# A minibinder against Drosophila Stellate protein CG33237

The binder covers a largely helical surface of Stellate protein CG33237 from Drosophila melanogaster. Two arginines lie near its middle. Around them are a phenylalanine and methionine patch, a loop carrying a valine and a lysine, and a leucine-rich stretch.

Target sequence: MSSSQNNNSSWIDWFLGIKGNQFLCRVPTDYVQDTFNQMGLEYFSEILDVILKPVIDSSSGLLYGDEKKWYGMIHARYIRSERGLIAMHRKYMRGDFGSCPNISCDRQNTLPVGLSAVWGKSTVKIHCPRCKSNFHPKSDTQLDGAMFGPSFPDIFFSLLPNLTSPLDDPRT

Starting binder sequence: SIEEILELAKKQHKAWKKAKKAKDEEEKDEAIEEALYYDGQIFLENNKLIILGPKKLTEKEYEELKKKIMEEAQ

Computed backbone of the complex, before any changes:
């Protein structure tokens, strides 16, 4: 292993590698850099430098301390996008978000959900599409529910069928 | 529709202005919640346009729409 790989790892790569952050998907750099997707996020230009730069180039990041929050806000927007729904679908099919604790749901795979869009209100929950209930995740995730938002499972199940096109066909 | 998205952007702008003018933490929190609701609706309706709409928007038309939304939300 080489220190040059660690020197080129972005803050995003580092953050997603933390134990307990497996519910998050990776937001692509071009999505983060699009000013439309940054809409309404004050001081994001300074935070953008931190989240896109290598971890050891840390001078900008030490100035704000809000990197997690801003990544979470962008993440909540991203997972509702066409690309983000596809990415979350892959994680869902792998079972990355756990399964329903209700025995009658036969280990139905779940989706992450926030009880509020407001940062700091509650931690992420899991939503079962079979019983339509929200549960505490079994993992020790400490992720804020605002990183996902309260409507994500509804959006996922309403829009995803329109995205499962030939592009997801395993035919080779 | 495009018209619905632009109206949501105007509502978000007003909600953020309420939050900035609020002197009471409760009033500020309510305005922030309102603003975040409209933020979510803007992105949802924009994504619906891409996913569910006819494939008629050119890349140029979509970039122009994004600019209009940002202008209304300011």
């Amino acid at each position: 292993m080489s220190s040059s790989q660690n020197n080129n790892s972005s803050w995003i790569d580092w953050f997603l590698g933390i134990k307990g952050n497996q519910f998050l998907c990776r937001v692509p750099t071009d999505y983060v850099q699009d000013t439309f997707n940054q809409m309404g996020l004050e001081y994001f230009s300074e935070i953008l430098d931190v989240i896109l730069k290598p971890v050891i180039d840390s001078s900008s990041g030490l100035l704000y301390g809000d990197e997690k929050k801003w990544y979470g806000m962008i993440h909540a927007r991203y997972i509702r996008s066409e690309r983000g729904l596809i990415a979350m679908h892959r994680k869902y099919m792998r079972g990355d978000f756990g399964s329903c604790p209700n025995i009658s749901c036969d280990r139905q795979n779940t989706l992450p959900v926030g009880l509020s869009a407001v940062w700091g209100k509650s931690t992420v929950k899991i939503h079962c599409p079979r019983c339509k209930s929200n549960f505490h995740p079994k993992s020790d995730t400490q992720l804020d529910g605002a990183m996902f938002g309260p409507s994500f499972p509804d959006i996922f199940f309403s829009l995803l069928p329109n995205l499962t096109s030939p592009l997801d066909d395993p035919r080779t | 529709s495009i018209e619905e998205i632009l109206e949501l952007a105007k509502k978000q702008h007003k909600a953020w202005k309420k939050a900035k003018k609020a002197k009471d933490e409760e009033e500020k929190d309510e305005a922030i919640e309102e603003a975040l609701y409209y933020d979510g609706q803007i992105f949802l309706e924009n994504n619906k346009l891409i996913i569910l709409g006819p494939k008629k928007l050119t890349e140029k038309e979509y970039e122009e729409l994004k600019k209009k939304i940002m202008e209304e939300a300011q």

The 74-residue binder lays helix 2 across this surface, while helix 3 meets the phenylalanine and methionine. Every structure and binding outcome here comes from computation rather than experiment. Each trial edits the template, meaning the best design so far, and is compared with it.

## Trial 1: I51->F

Binder I51, at the end of helix 2, rests against target E82, L159 and L163. With phenylalanine there, predicted affinity is lost, so I51 stays. The ring keeps those neighbors and adds target N162 and L167, but binder F43 leaves target F36 and N37. Making room for the ring may disturb packing farther along the helix.

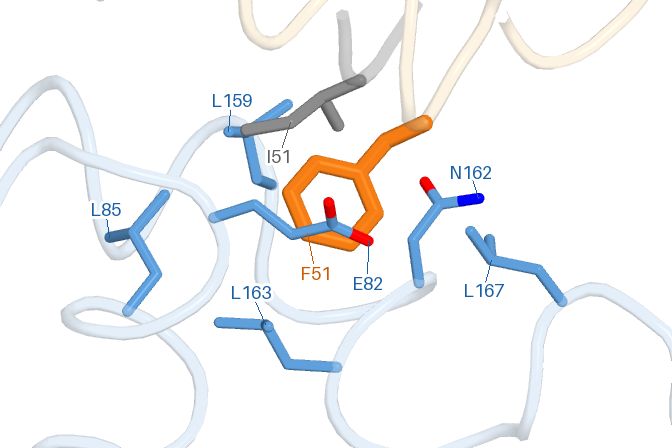
I51->F near target E82, L159, N162 and L163, with the old side chain gray, the new one orange and target residues blue. Only one of the repeated predictions is pictured each time, with dashes for its possible hydrogen bonds; the description keeps to bonds found in a majority of the models.

## Trial 2: G40->A

Binder G40, midway along helix 2, only grazes target R80. The alanine variant is predicted to bind better and becomes the template. A40 makes no consistent target contact in this model, so the gain may come from alanine's stronger preference for a helix.

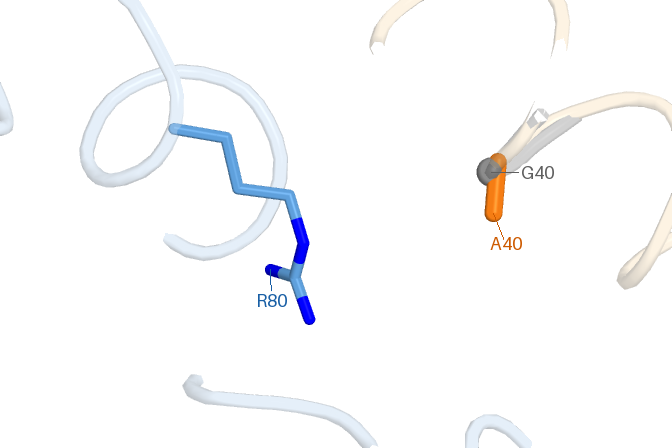
G40->A beside target R80.

## Trial 3: K21->E + F43->A + I51->L

Binder K21, in helix 1, has no regular target partner. In helix 2, F43 lies against target F36, N37, M39 and R77, and binder I51 against target E82 and L163. When the three edits are modeled, the complex is stabilized, and all are carried forward.

The binder shifts: A43 meets target R80, binder L51 touches target E82, and binder E21 stays free. Binder D29 gains a salt bridge to target K121, and binder I32 reaches target V118. Removing the bulky ring may let helix 2 settle differently, but no single edit can take the credit.

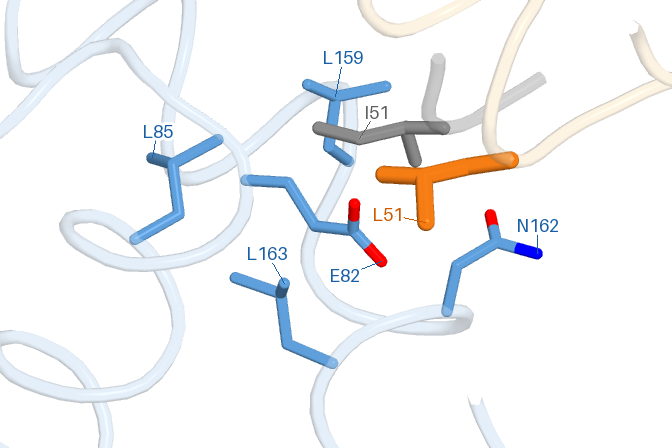
I51->L with target E82, L85, L159, N162 and L163.

## Trial 4: A40->W

In the shifted template, binder A40 sits against target R80. Tryptophan causes a large loss of predicted affinity, and A40 is kept. The binder can no longer be placed reliably, probably because an indole cannot fit where helix 2 runs so close to the target.

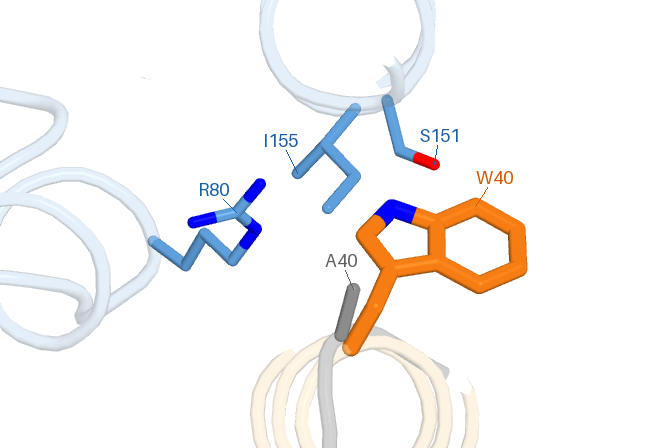
A40->W with target R80, S151 and I155.

## Trial 5: L52->T

Binder L52, in the loop after helix 2, contacts target L159 and N162. The threonine variant is expected to bind slightly better and becomes the template. T52 only brushes those residues, while binder W16 picks up target G40. A smaller, more polar side chain may suit this edge of the interface.

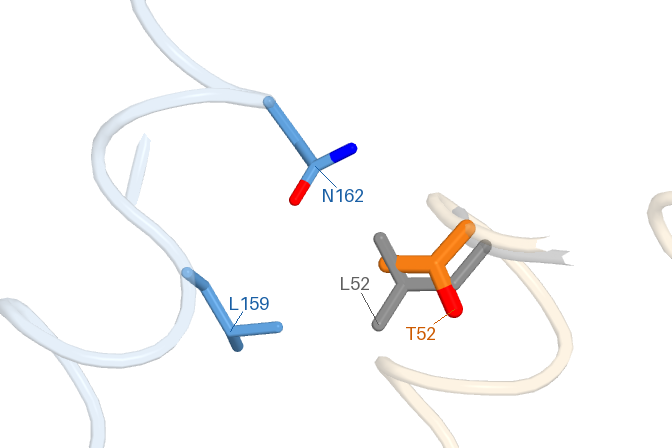
L52->T beside target L159 and N162.

## Trial 6: D29->E + D39->Q + K56->F

On helix 2, binder D29 touches target V118 and pairs with K121, while binder D39 forms salt bridges with target R77 and R80. Binder K56, in the loop, has no lasting contact. Modeled together, the edits strongly destabilize the complex and are dropped. No dependable binding arrangement emerges. Losing the charge that faces both arginines is a plausible cause, though the other edits may contribute.

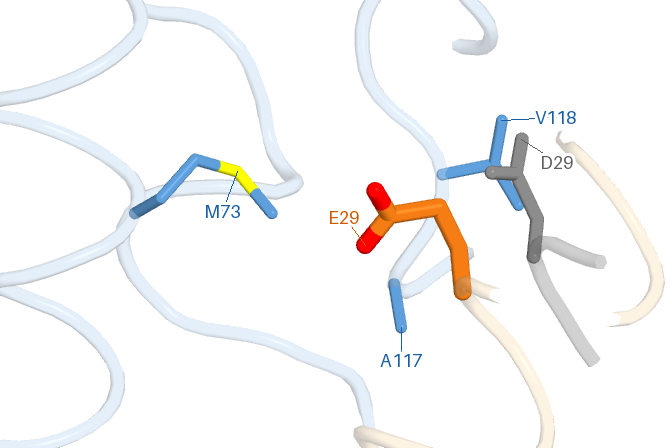
D29->E with target M73, A117 and V118, the old binder laid onto the new pose.

## Trial 7: N47->D

Binder N47, in helix 2, hydrogen-bonds to the backbone of target R80 and E82 and touches L159. As a result of this edit, predicted affinity falls sharply, so N47 stays. The binder adopts a different pose, with D47 forming a salt bridge to target R80 and touching S151 and I155. Aspartate lacks asparagine's side-chain hydrogen-bond donor, which may be needed to hold the helix in register.

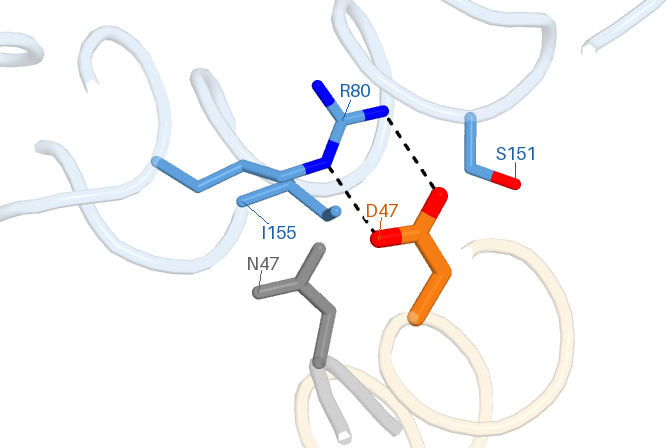
N47->D with target R80, S151 and I155, the old binder superposed on the new pose.

## Trial 8: M70->K

Binder M70, in helix 3, nestles among target T35, F36 and M39. The lysine variant is predicted to bind far worse and is set aside. Its position on the target is uncertain. Lysine has a similar reach, but probably pays heavily for bringing a charge into this greasy patch.

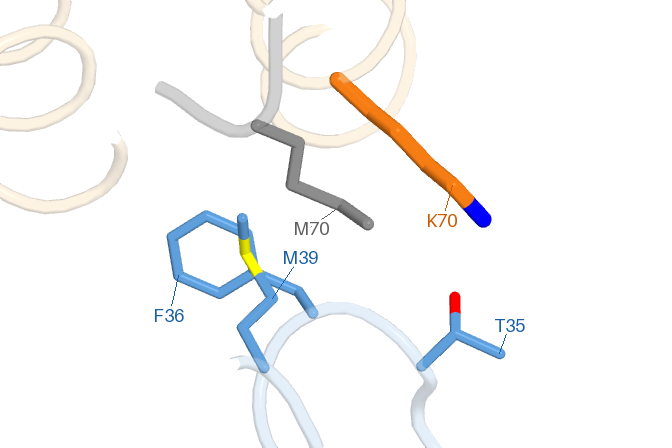
M70->K with target T35, F36 and M39.

## Trial 9: L36->D

Binder L36, in helix 2, leans on target M73 and A117. When aspartate is modeled, the stability of the complex is essentially unaffected, and the template keeps leucine. D36 retains target A117 and forms a salt bridge to R80, but binder E33 loses contacts with target S116 and A117. The gains and losses may cancel.

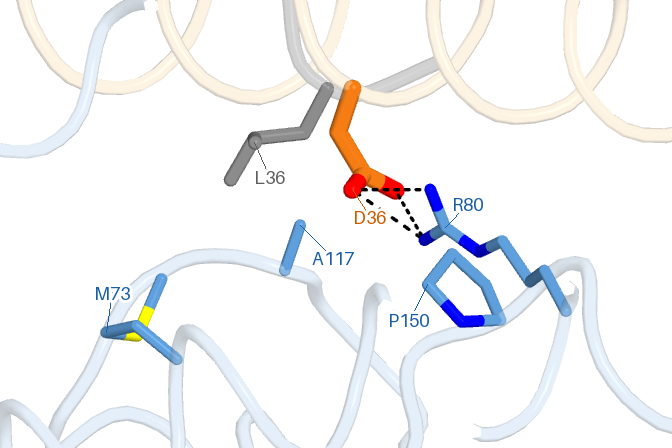
L36->D with target M73, R80, A117 and P150.

## Trial 10: I50->Y

Binder I50, late in helix 2, scarcely reaches target E82. Tyrosine costs predicted affinity, so I50 remains. The ring makes fuller contact with that glutamate, but binder W16 loses target G40, and helix 3 trades contact with target T35 for more with M39. These small changes do not clearly explain the loss.

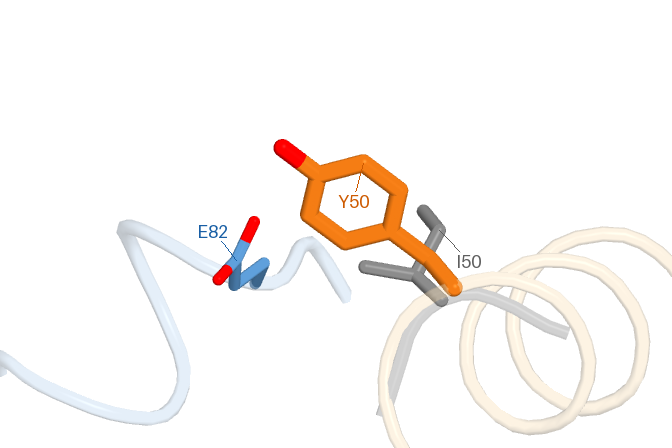
I50->Y beside target E82.

## Trial 11: D29->E + D39->L + P54->F

Binder D29 pairs with target K121, and binder D39 with target R77 and R80. P54, in the binder's loop, has no steady partner. The triple variant is expected to bind far worse and is not kept. No clear pose is found. Leucine cannot balance the arginines' charge, but its effect cannot be separated from those of the other edits.

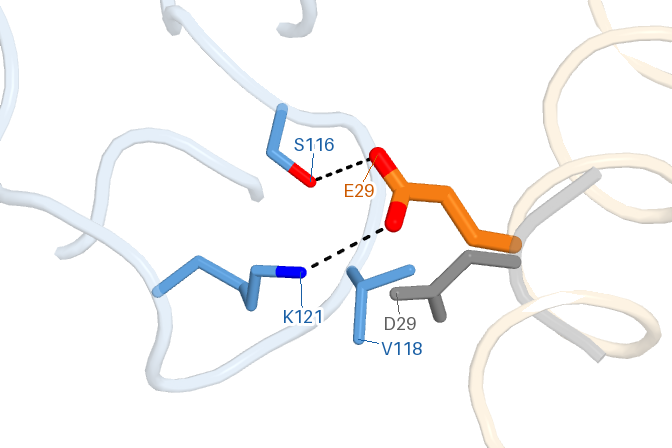
D29->E with target S116, V118 and K121, the old binder overlaid on the new pose.

## Trial 12: K56->P

Binder K56 sits in the loop between helices 2 and 3, without a persistent target contact. With proline, the modeled complex is about as stable as before, and the template is unchanged. P56 finds no partner either, and although a few contacts change elsewhere, the lysine seems to contribute little.

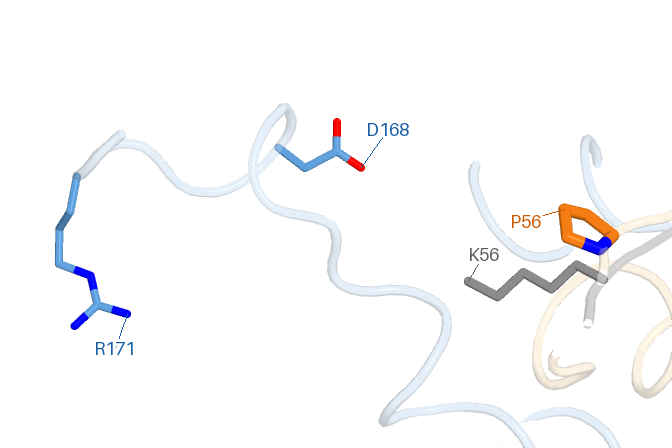
K56->P with target D168 and R171.

## Trial 13: P54->S

Binder P54, in the same loop, likewise has no hold on the target. As a result of the change to serine, much predicted affinity is lost, and proline stays. The binder has no well-defined placement. Direct contacts cannot explain this; the rigid proline may shape the turn that positions helix 3 against helix 2.

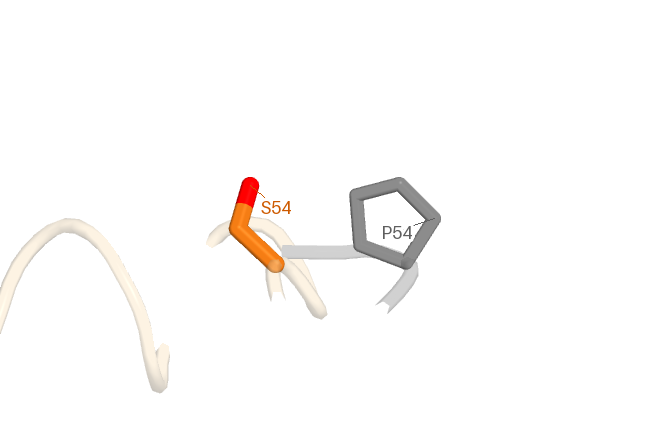
P54->S, with the old binder laid onto the new pose and no target residue close enough to draw.

## Trial 14: L36->D + T52->L + P54->K

Binder L36 contacts target M73 and A117, binder T52 skims target L159 and N162, and binder P54 stands clear. This variant is predicted to bind far worse, leaving the template as it is. The pose shifts, with D36 again pairing with target R80 and neither edited loop residue engaging the target. Since L36->D alone is neutral and position 52 has shown only a slight effect, losing the proline is the likeliest cause.

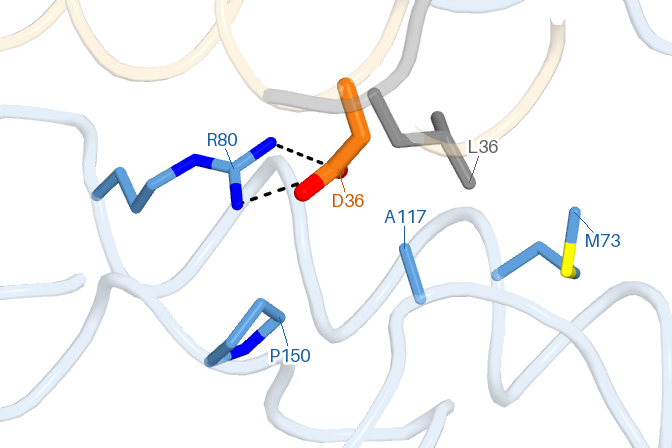
L36->D among target M73, R80, A117 and P150.

## Trial 15: I69->M

Binder I69, in helix 3, presses against target F36. When methionine is modeled, the complex is greatly destabilized, so I69 is retained. M69 only just reaches target M39, and the binder shifts, bringing more of helix 1 onto the target while D29 loses target K121. The branched isoleucine may brace helix 3 better than a flexible methionine can.

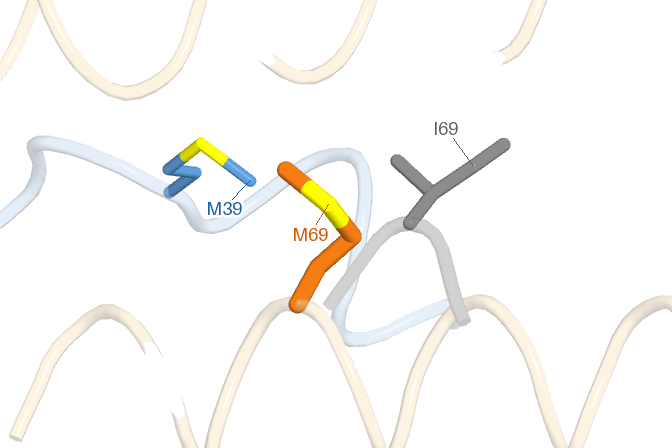
I69->M near target M39, the old binder superposed on the new pose.

## Trial 16: L51->Y

Binder L51 touches target E82 from the end of helix 2. With tyrosine, predicted affinity drops steeply, and leucine stays. There is no trustworthy pose to inspect. Together with the earlier phenylalanine, this suggests that aromatic rings are too bulky here.

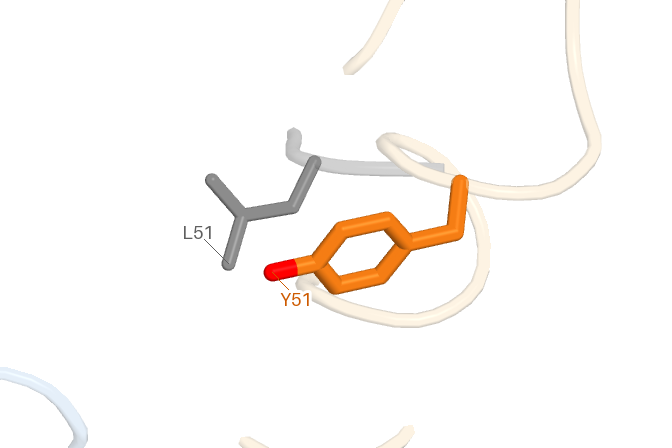
L51->Y, with the old binder overlaid on the new pose and no target residue near enough to show.

## Trial 17: D29->N

Binder D29, early in helix 2, lies against target V118 and forms a salt bridge with K121. The asparagine variant is predicted to bind far worse and is discarded. The model cannot settle on a pose. Because asparagine is nearly the same size, the missing negative charge is the likely reason.

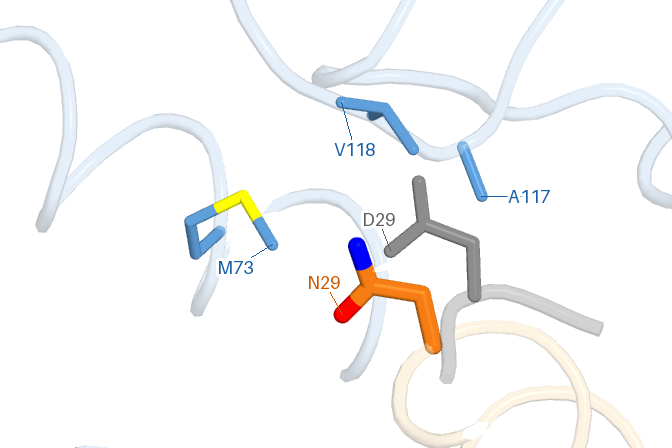
D29->N with target M73, A117 and V118, the old binder laid onto the new pose.

## Trial 18: T52->G

Binder T52 lightly touches target L159 and N162 from the loop. When glycine is modeled, the complex is about equally stable, and T52 is kept. G52 merely grazes target N162, which suggests that this position needs little side-chain contact.

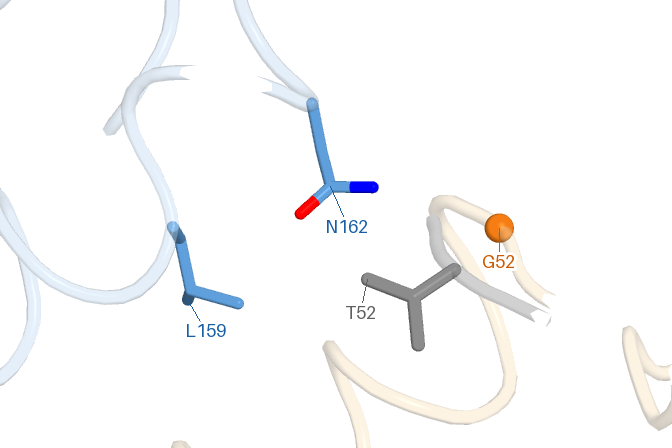
T52->G beside target L159 and N162.

## The resulting design

The best design carries K21->E + G40->A + F43->A + I51->L + L52->T. It is predicted to bind far better than the start, and its interface is modeled with confidence.

Final binder sequence: SIEEILELAKKQHKAWKKAKEAKDEEEKDEAIEEALYYDAQIALENNKLILTGPKKLTEKEYEELKKKIMEEAQ

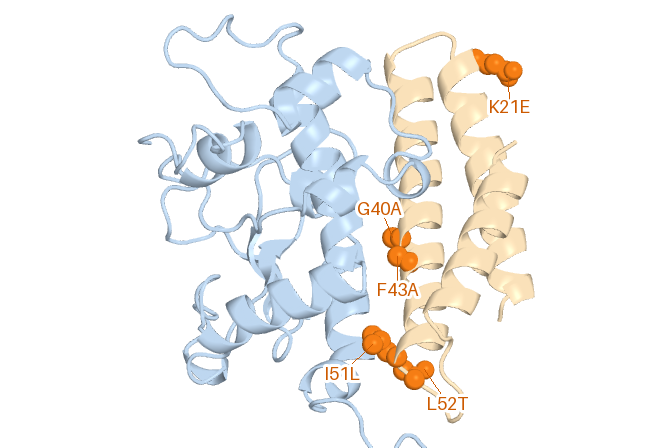
The whole final complex, with the target pale blue, the binder pale orange and side chains that differ from the start as orange spheres.

## What this target wants from a binder

The predictions favor a helix with well-placed polar anchors: aspartate at binder position 29 for target K121, and asparagine at 47 for the backbone of target R80 and E82. An acid at binder position 39 also appears to suit target R77 and R80, although it is only replaced alongside other edits. Binder E33 adds hydrogen bonds to target S116 and A117.

Where the helix crosses target R80, small side chains are favored. Alanine at binder position 40 outranks both glycine and tryptophan, and alanine at 43 belongs to a favorable combination. Hydrophobic residues flank this center, with binder L44 on target I155 and L159, and binder I69 and M70 on the target patch around F36 and M39. Proline at binder position 54 is favored too, probably for the shape of the loop.

Binder positions 36, 52 and 56 tolerate the single edits tried. The predictions argue against aromatic rings at 40, 50 and 51, neutralizing 29, an acid at 47, methionine at 69, lysine at 70, and replacing the proline at 54.